# Substitutions in a nanobody against a Sphingobacterium response regulatory protein

The starting design is a nanobody (VHH) modelled against a largely helical face of a response regulatory domain-containing protein from Sphingobacterium. All structures and binding effects here come from computation, not measurement.

Target sequence: MDTKSKCKIVYADDAMIHHVMMKAMAQSHSLDLVYCASNGRDLINYLIEHPKTLPEVCILDLHMPILNGIETAKIVRDKFPSIRIFGLTSSSDESERIEMLAGGVEQIFSKEDMSALLQQIC

Starting nanobody: EVKLVESGGGLVQPGGSLRLSCAASGFNFDEAYFGWYRQTPGKQRDLVADIYISDIEIYGDSVKGRFTISRDNTKNTVYLQMNSLKPEDTAVYYCAAQEREDYEGQYWGQGTQVTVSS

This is the structural model for those sequences.
Amino acid sequence: MDTKSKCKIVYADDAMIHHVMMKAMAQSHSLDLVYCASNGRDLINYLIEHPKTLPEVCILDLHMPILNGIETAKIVRDKFPSIRIFGLTSSSDESERIEMLAGGVEQIFSKEDMSALLQQIC
Amino acid sequence: EVKLVESGGGLVQPGGSLRLSCAASGFNFDEAYFGWYRQTPGKQRDLVADIYISDIEIYGDSVKGRFTISRDNTKNTVYLQMNSLKPEDTAVYYCAAQEREDYEGQYWGQGTQVTVSS
């Protein structure tokens, strides 16, 4: 029985160009990108509204308006513990990276390494 | 035209209470989710409380147990009950709304000042 459906992922980033890039890359990696959120609050709402079909992986940009990646990761960890959380950010600030990991982010990738992230998460 | 109008801010002593209101118009209130955010000069806006369409409430760590968000769909109004106020709660408080599944439907009010001072 090797007919497993595609791994479902969600992505949050405040830049539309990053949504376009992630959609193309997810398709080329045979991943099911079910939602691109414009910020962490938008992502949390999506997860709340789809409780029976949660994604396996959540990918978060760090710097987003309204609800940032650190705050979003903590909420996802607490409210949706089955979801694995990864960071995808341009930031090199060590204190921010430490906070993301402390908030439940499993690993953080640079946006230049998007393909490496997508090869690893499912 | 979408409008969010905050009210209820003011000056209060430490330990006091205030209730903020946000009257919303110009979009489908029942299909939106709302929140309260606060900002001090020179800082980014911080989450105070969000209330989602399913009535799930999420609070910032510094206000858990002291603040309560609620909504009244018959009045198209969102409330923030703030108890046990501290000087650190001094900020401009903004009502925020987002329509379900509409990235461009993010709206902010003009803010109401809350000052907690002896």

Numbering runs sequentially along each chain, not by an antibody scheme. Residues belong to the nanobody unless labelled as the target's.

Target Arg41 forms a salt bridge with Asp50 and hydrogen bonds with the CDR1 backbone. In CDR2, Tyr52, Ile56 and Ile58 cover a patch that includes target Ile44, Ile48 and Ile75. Framework Tyr37 and Leu47 rest on target Ile66 and Leu67, while CDR3 reaches target Tyr35, Asp42 and Glu49. Each mutant is compared with the template, the best design so far.

## CDR1 beside target Arg41

Y33I replaces a tyrosine that lies against target Asn45 and hydrogen-bonds through its backbone to target Arg41. With it in place, the binder is predicted to outperform the starting design, and the mutant becomes the template. Ile33 packs against both residues, although the backbone bond drops out and Tyr103 leaves target Ser38. A compact aliphatic side chain may fit better along the arginine's hydrocarbon stem.

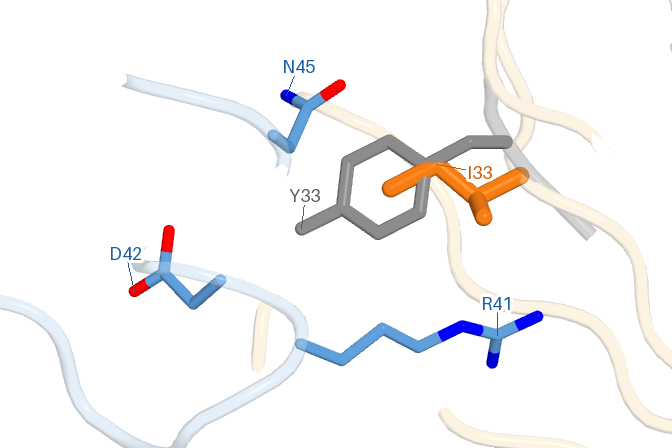
Y33I beside target Arg41, Asp42 and Asn45, with the old side chain gray, the new one orange and target residues blue. In every panel, a dashed line is a polar contact in that particular model; the text counts only contacts that most of the models share.

F34Y/E57K alters Phe34, whose backbone bonds to target Arg41, and Glu57, which grazes target Lys79. Predicted affinity holds steady, and the template stays. Tyr34 has no stable target contact and Lys57 remains marginal, suggesting that neither original contact contributes much.

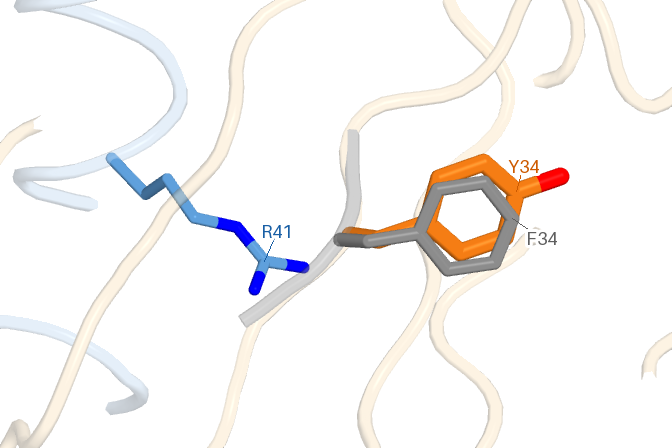
F34Y near target Arg41.

## The loops along target residues 41 to 49

R100K changes the arginine that forms a salt bridge with target Glu49. In the model, it appears to leave binding unaffected, so Arg100 is kept. Lysine makes the same bridge, as expected of another long, positive side chain.

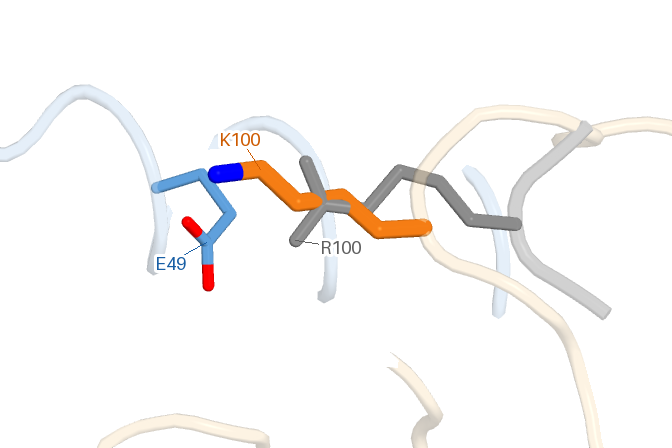
R100K opposite target Glu49.

F34W/Y52I enlarges Phe34, with its backbone bond to target Arg41, and removes the ring that covers target Arg41, Ile44, Asn45 and Ile48. The mutant ends up with far worse predicted binding and is dropped. No reliable pose emerges. Isoleucine may cover too little of the helix, or tryptophan may be too bulky, but the effects cannot be separated.

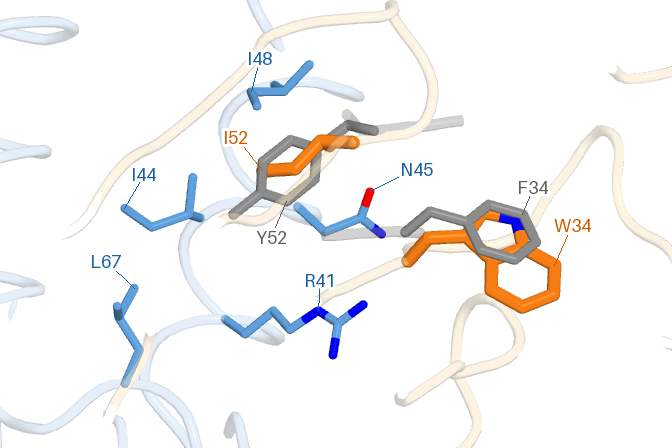
F34W/Y52I with target Arg41, Ile44, Asn45, Ile48 and Leu67.

Q98M replaces a glutamine in faint contact with target Asn39, Arg41, Asp42 and Ile66. With methionine there, the binder is predicted to underperform the template. Met98 does lie against target Arg41, but a long nonpolar side chain probably suits these mostly polar surroundings poorly.

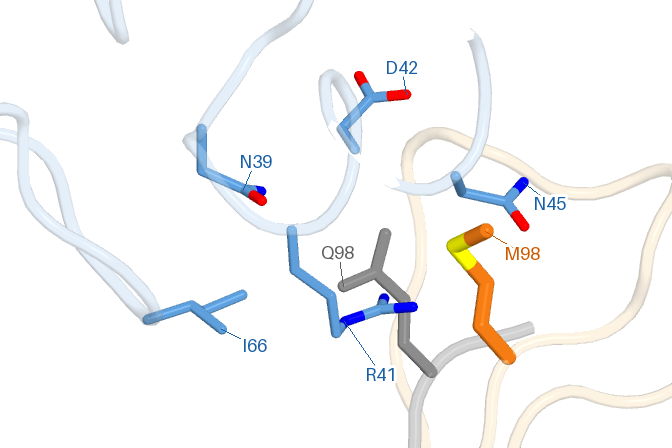
Q98M among target Asn39, Arg41, Asp42, Asn45 and Ile66.

Y52F removes the hydroxyl from the ring resting on target Arg41, Ile44, Asn45 and Ile48. Computed affinity is about unchanged, and Tyr52 stays. Phe52 preserves those contacts, while Ile58 gains one with target Lys79. The ring, more than its hydroxyl, seems to do the work.

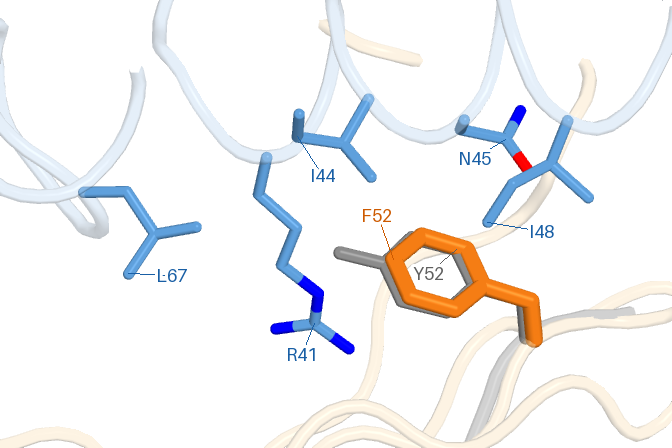
Y52F against target Arg41, Ile44, Asn45 and Ile48.

## Around target Arg41 and Asp42

Y103Q/Q106L changes Tyr103, which hydrogen-bonds to target Tyr35 and leans on target Asp42, and Gln106, which touches target Ile66. The pair appears to impair modelled binding and is set aside. Gln103 hydrogen-bonds to target Ser38 and Asp42, Leu106 still meets target Ile66, and the Ile33 backbone bonds to target Arg41. These plausible contacts do not explain the decline.

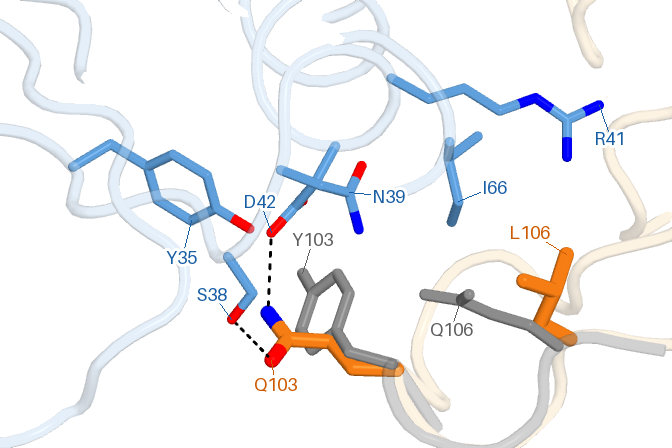
Y103Q/Q106L with target Tyr35, Ser38, Asp42 and Ile66.

D50P removes the aspartate that sits against target Arg41 and pairs with its charge. The binder ends up far weaker in the prediction, so Asp50 stays. The mutant cannot be placed with confidence. Loss of the salt bridge is a likely cause, though proline could also distort the nanobody's strand.

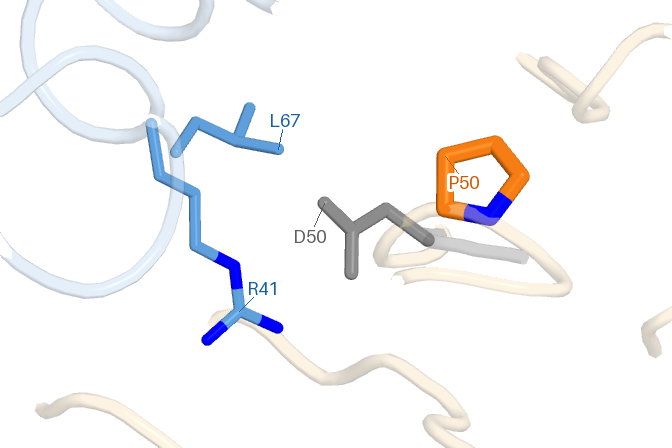
D50P laid onto the template's pose, near target Arg41 and Leu67.

Y103P removes the tyrosine that bonds to target Tyr35 and rests on target Asp42. With proline in place, the binder is predicted to outperform the template and replaces it. Pro103 only skims target Tyr35, Asn39 and Asp42, but Gln106 gains a hydrogen bond to target Arg41. Proline restricts the backbone, so the benefit may come from a better-shaped CDR3.

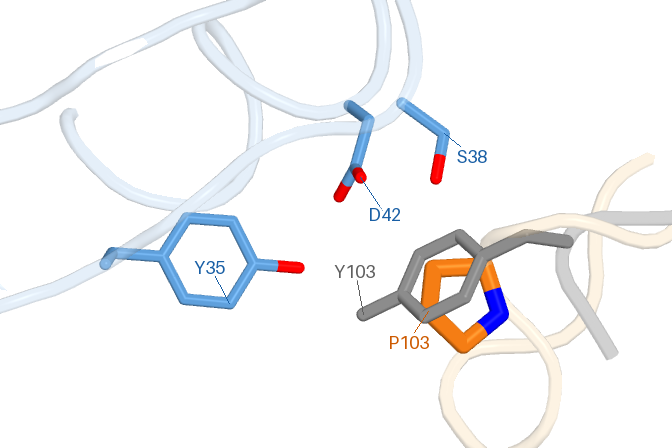
Y103P near target Tyr35, Ser38 and Asp42.

## CDR2 and the base of CDR3

Y52S/A96Y shrinks the residue covering target Arg41, Ile44, Asn45 and Ile48, and enlarges an alanine just within reach of target Arg41. Predicted affinity falls sharply, and the pair is rejected. There is no dependable pose to inspect. As with F34W/Y52I, the aromatic ring at position 52 is gone, although crowding by Tyr96 could equally be responsible.

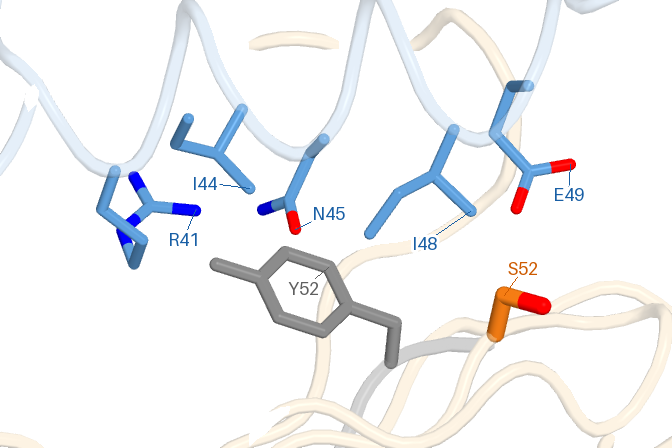
Y52S facing target Arg41, Ile44, Asn45, Ile48 and Glu49.

Q98R puts a positive charge where glutamine lightly touches target Asn39, Arg41 and Asp42. It appears to impair modelled binding severely and is not kept. Arg98 hydrogen-bonds to target Asn45 but presses against target Arg41, which loses its packing with Ile33 and Asp50. Repulsion and crowding probably outweigh the gains elsewhere, where Ile58 meets target Ile48 and Lys79 and Lys64 pairs with target Asp78.

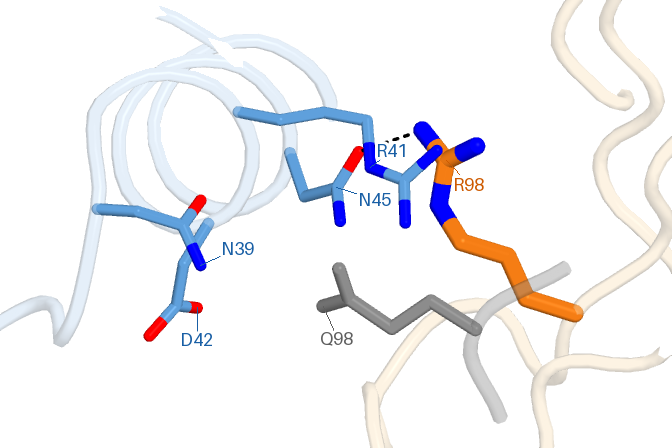
Q98R beside target Asn39, Arg41, Asp42 and Asn45.

I56F/E104A changes an isoleucine lying on target Ile48 and a glutamate brushing target Ser38. The mutant is expected to bind about as well as before, and the template stands. Phe56 reaches target Ile48 and Lys79, Ala104 stays peripheral, and Gln106 loses its bond to target Arg41. Small gains and losses may cancel.

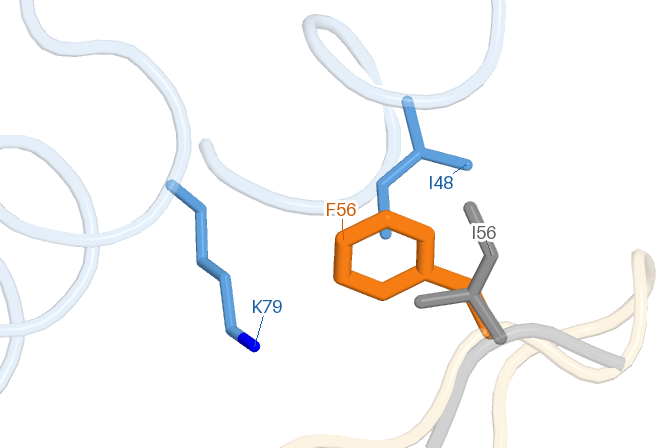
I56F with target Ile48 and Lys79.

## CDR3 and its neighbouring loops

I33W/P103R enlarges both Ile33, which fits against target Arg41 and Asn45, and Pro103, which skims target Tyr35, Asn39 and Asp42. With both in place, the binder is predicted to fall far below the template. No convincing pose is found. Two earlier gains are overwritten at once, so bulk at 33, a changed loop at 103, or both could be at fault.

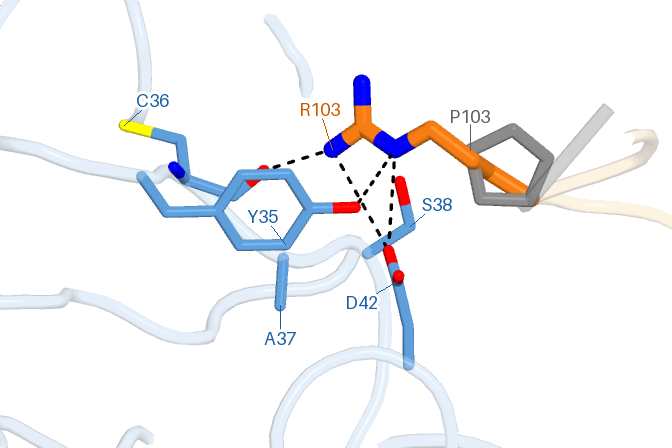
P103R near target Tyr35, Cys36, Ala37, Ser38 and Asp42.

Q106E turns an amide into an acid at a residue that hydrogen-bonds to target Arg41 and touches target Ile66. Computed affinity falls, so Gln106 stays. Glu106 retains the isoleucine contact but forms neither a hydrogen bond nor a salt bridge with the arginine. Since I56F/E104A loses the same bond without a net penalty, the cost may lie in partly burying an unpaired charge.

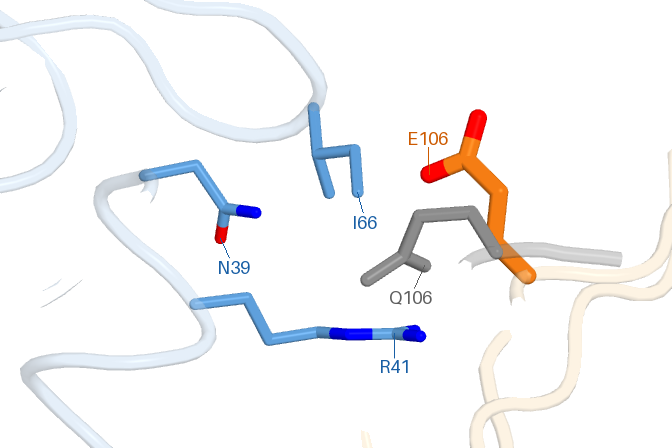
Q106E with target Asn39, Arg41 and Ile66.

R100D reverses the charge of the residue bridging to target Glu49. Modelled binding appears largely unaffected, and the template is retained. Asp100 sits near the like charge of target Glu49 but hydrogen-bonds to target Asn45, while Lys64 gains a salt bridge with target Asp78. These contacts may compensate, or the original bridge may be worth little.

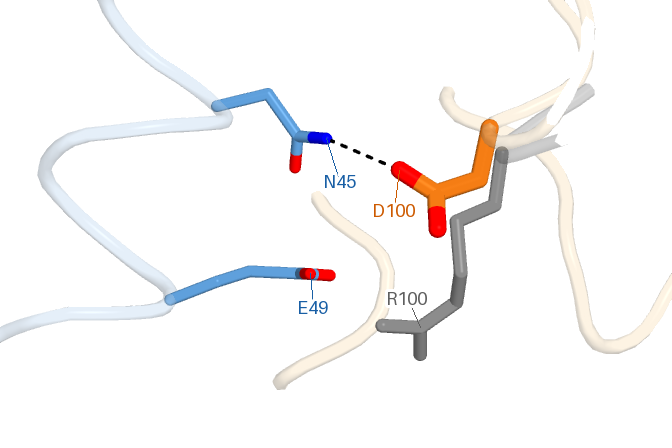
R100D near target Asn45 and Glu49.

I53V/Q98T shortens Ile53, which grazes target Glu49, and Gln98, loosely set against target Asn39, Arg41 and Asp42. The binder ends up with better predicted binding, and both substitutions are kept. Thr98 hydrogen-bonds to target Arg41, while Val53 makes no lasting target contact. Lys64 also pairs with target Asp78, and Glu104 settles against target Ser38. A short polar residue at 98 plausibly fits where methionine and arginine do not, but neither substitution is tested alone.

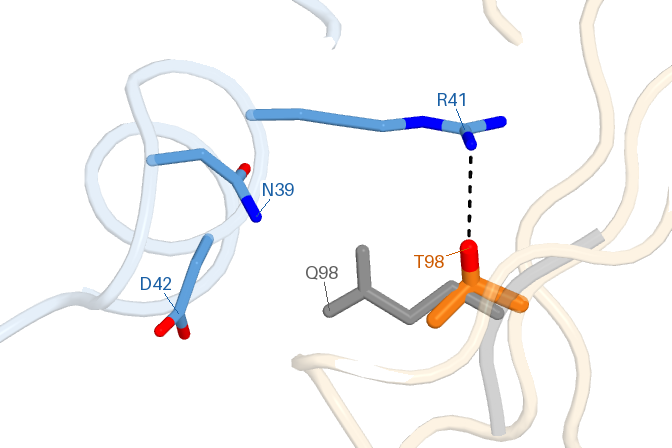
Q98T beside target Asn39, Arg41 and Asp42.

## The whole interface

The best design is Y33I/I53V/Q98T/Y103P. It is predicted to bind far better than the starting nanobody, with moderate confidence in the modelled interface.

Final nanobody: EVKLVESGGGLVQPGGSLRLSCAASGFNFDEAIFGWYRQTPGKQRDLVADIYVSDIEIYGDSVKGRFTISRDNTKNTVYLQMNSLKPEDTAVYYCAATEREDPEGQYWGQGTQVTVSS

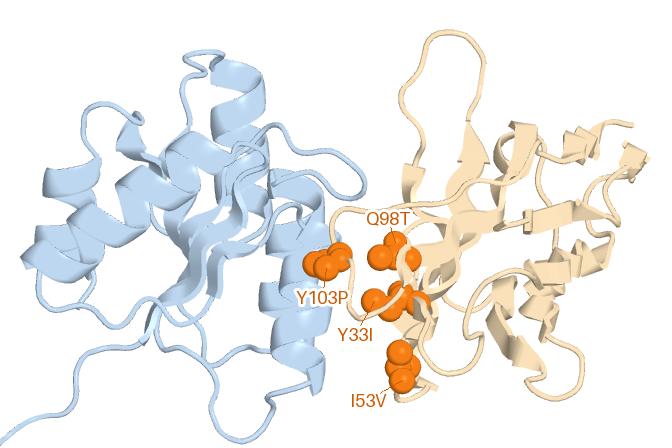
The final complex, with the target pale blue, the nanobody pale orange and side chains that differ from the start as orange spheres.

The predictions favor a binder organized around target Arg41. Asp50 supplies the opposite charge, Ile33 offers compact aliphatic packing, and neutral Thr98 and Gln106 provide hydrogen bonds. Position 52 appears to need an aromatic ring, either tyrosine or phenylalanine, over target Ile44 and Ile48. Proline is favored at 103, perhaps for loop shape. Tyr37, Leu47, Ile56 and Ile58 maintain the surrounding hydrophobic contacts, though of these only position 56 is varied. Position 100 tolerates either charge.

The predictions disfavor methionine and especially arginine at 98, glutamate at 106, and proline in place of Asp50. Bulky residues at 33, 34 or 96 and removal of the ring at 52 also look risky, although that evidence comes only from paired substitutions.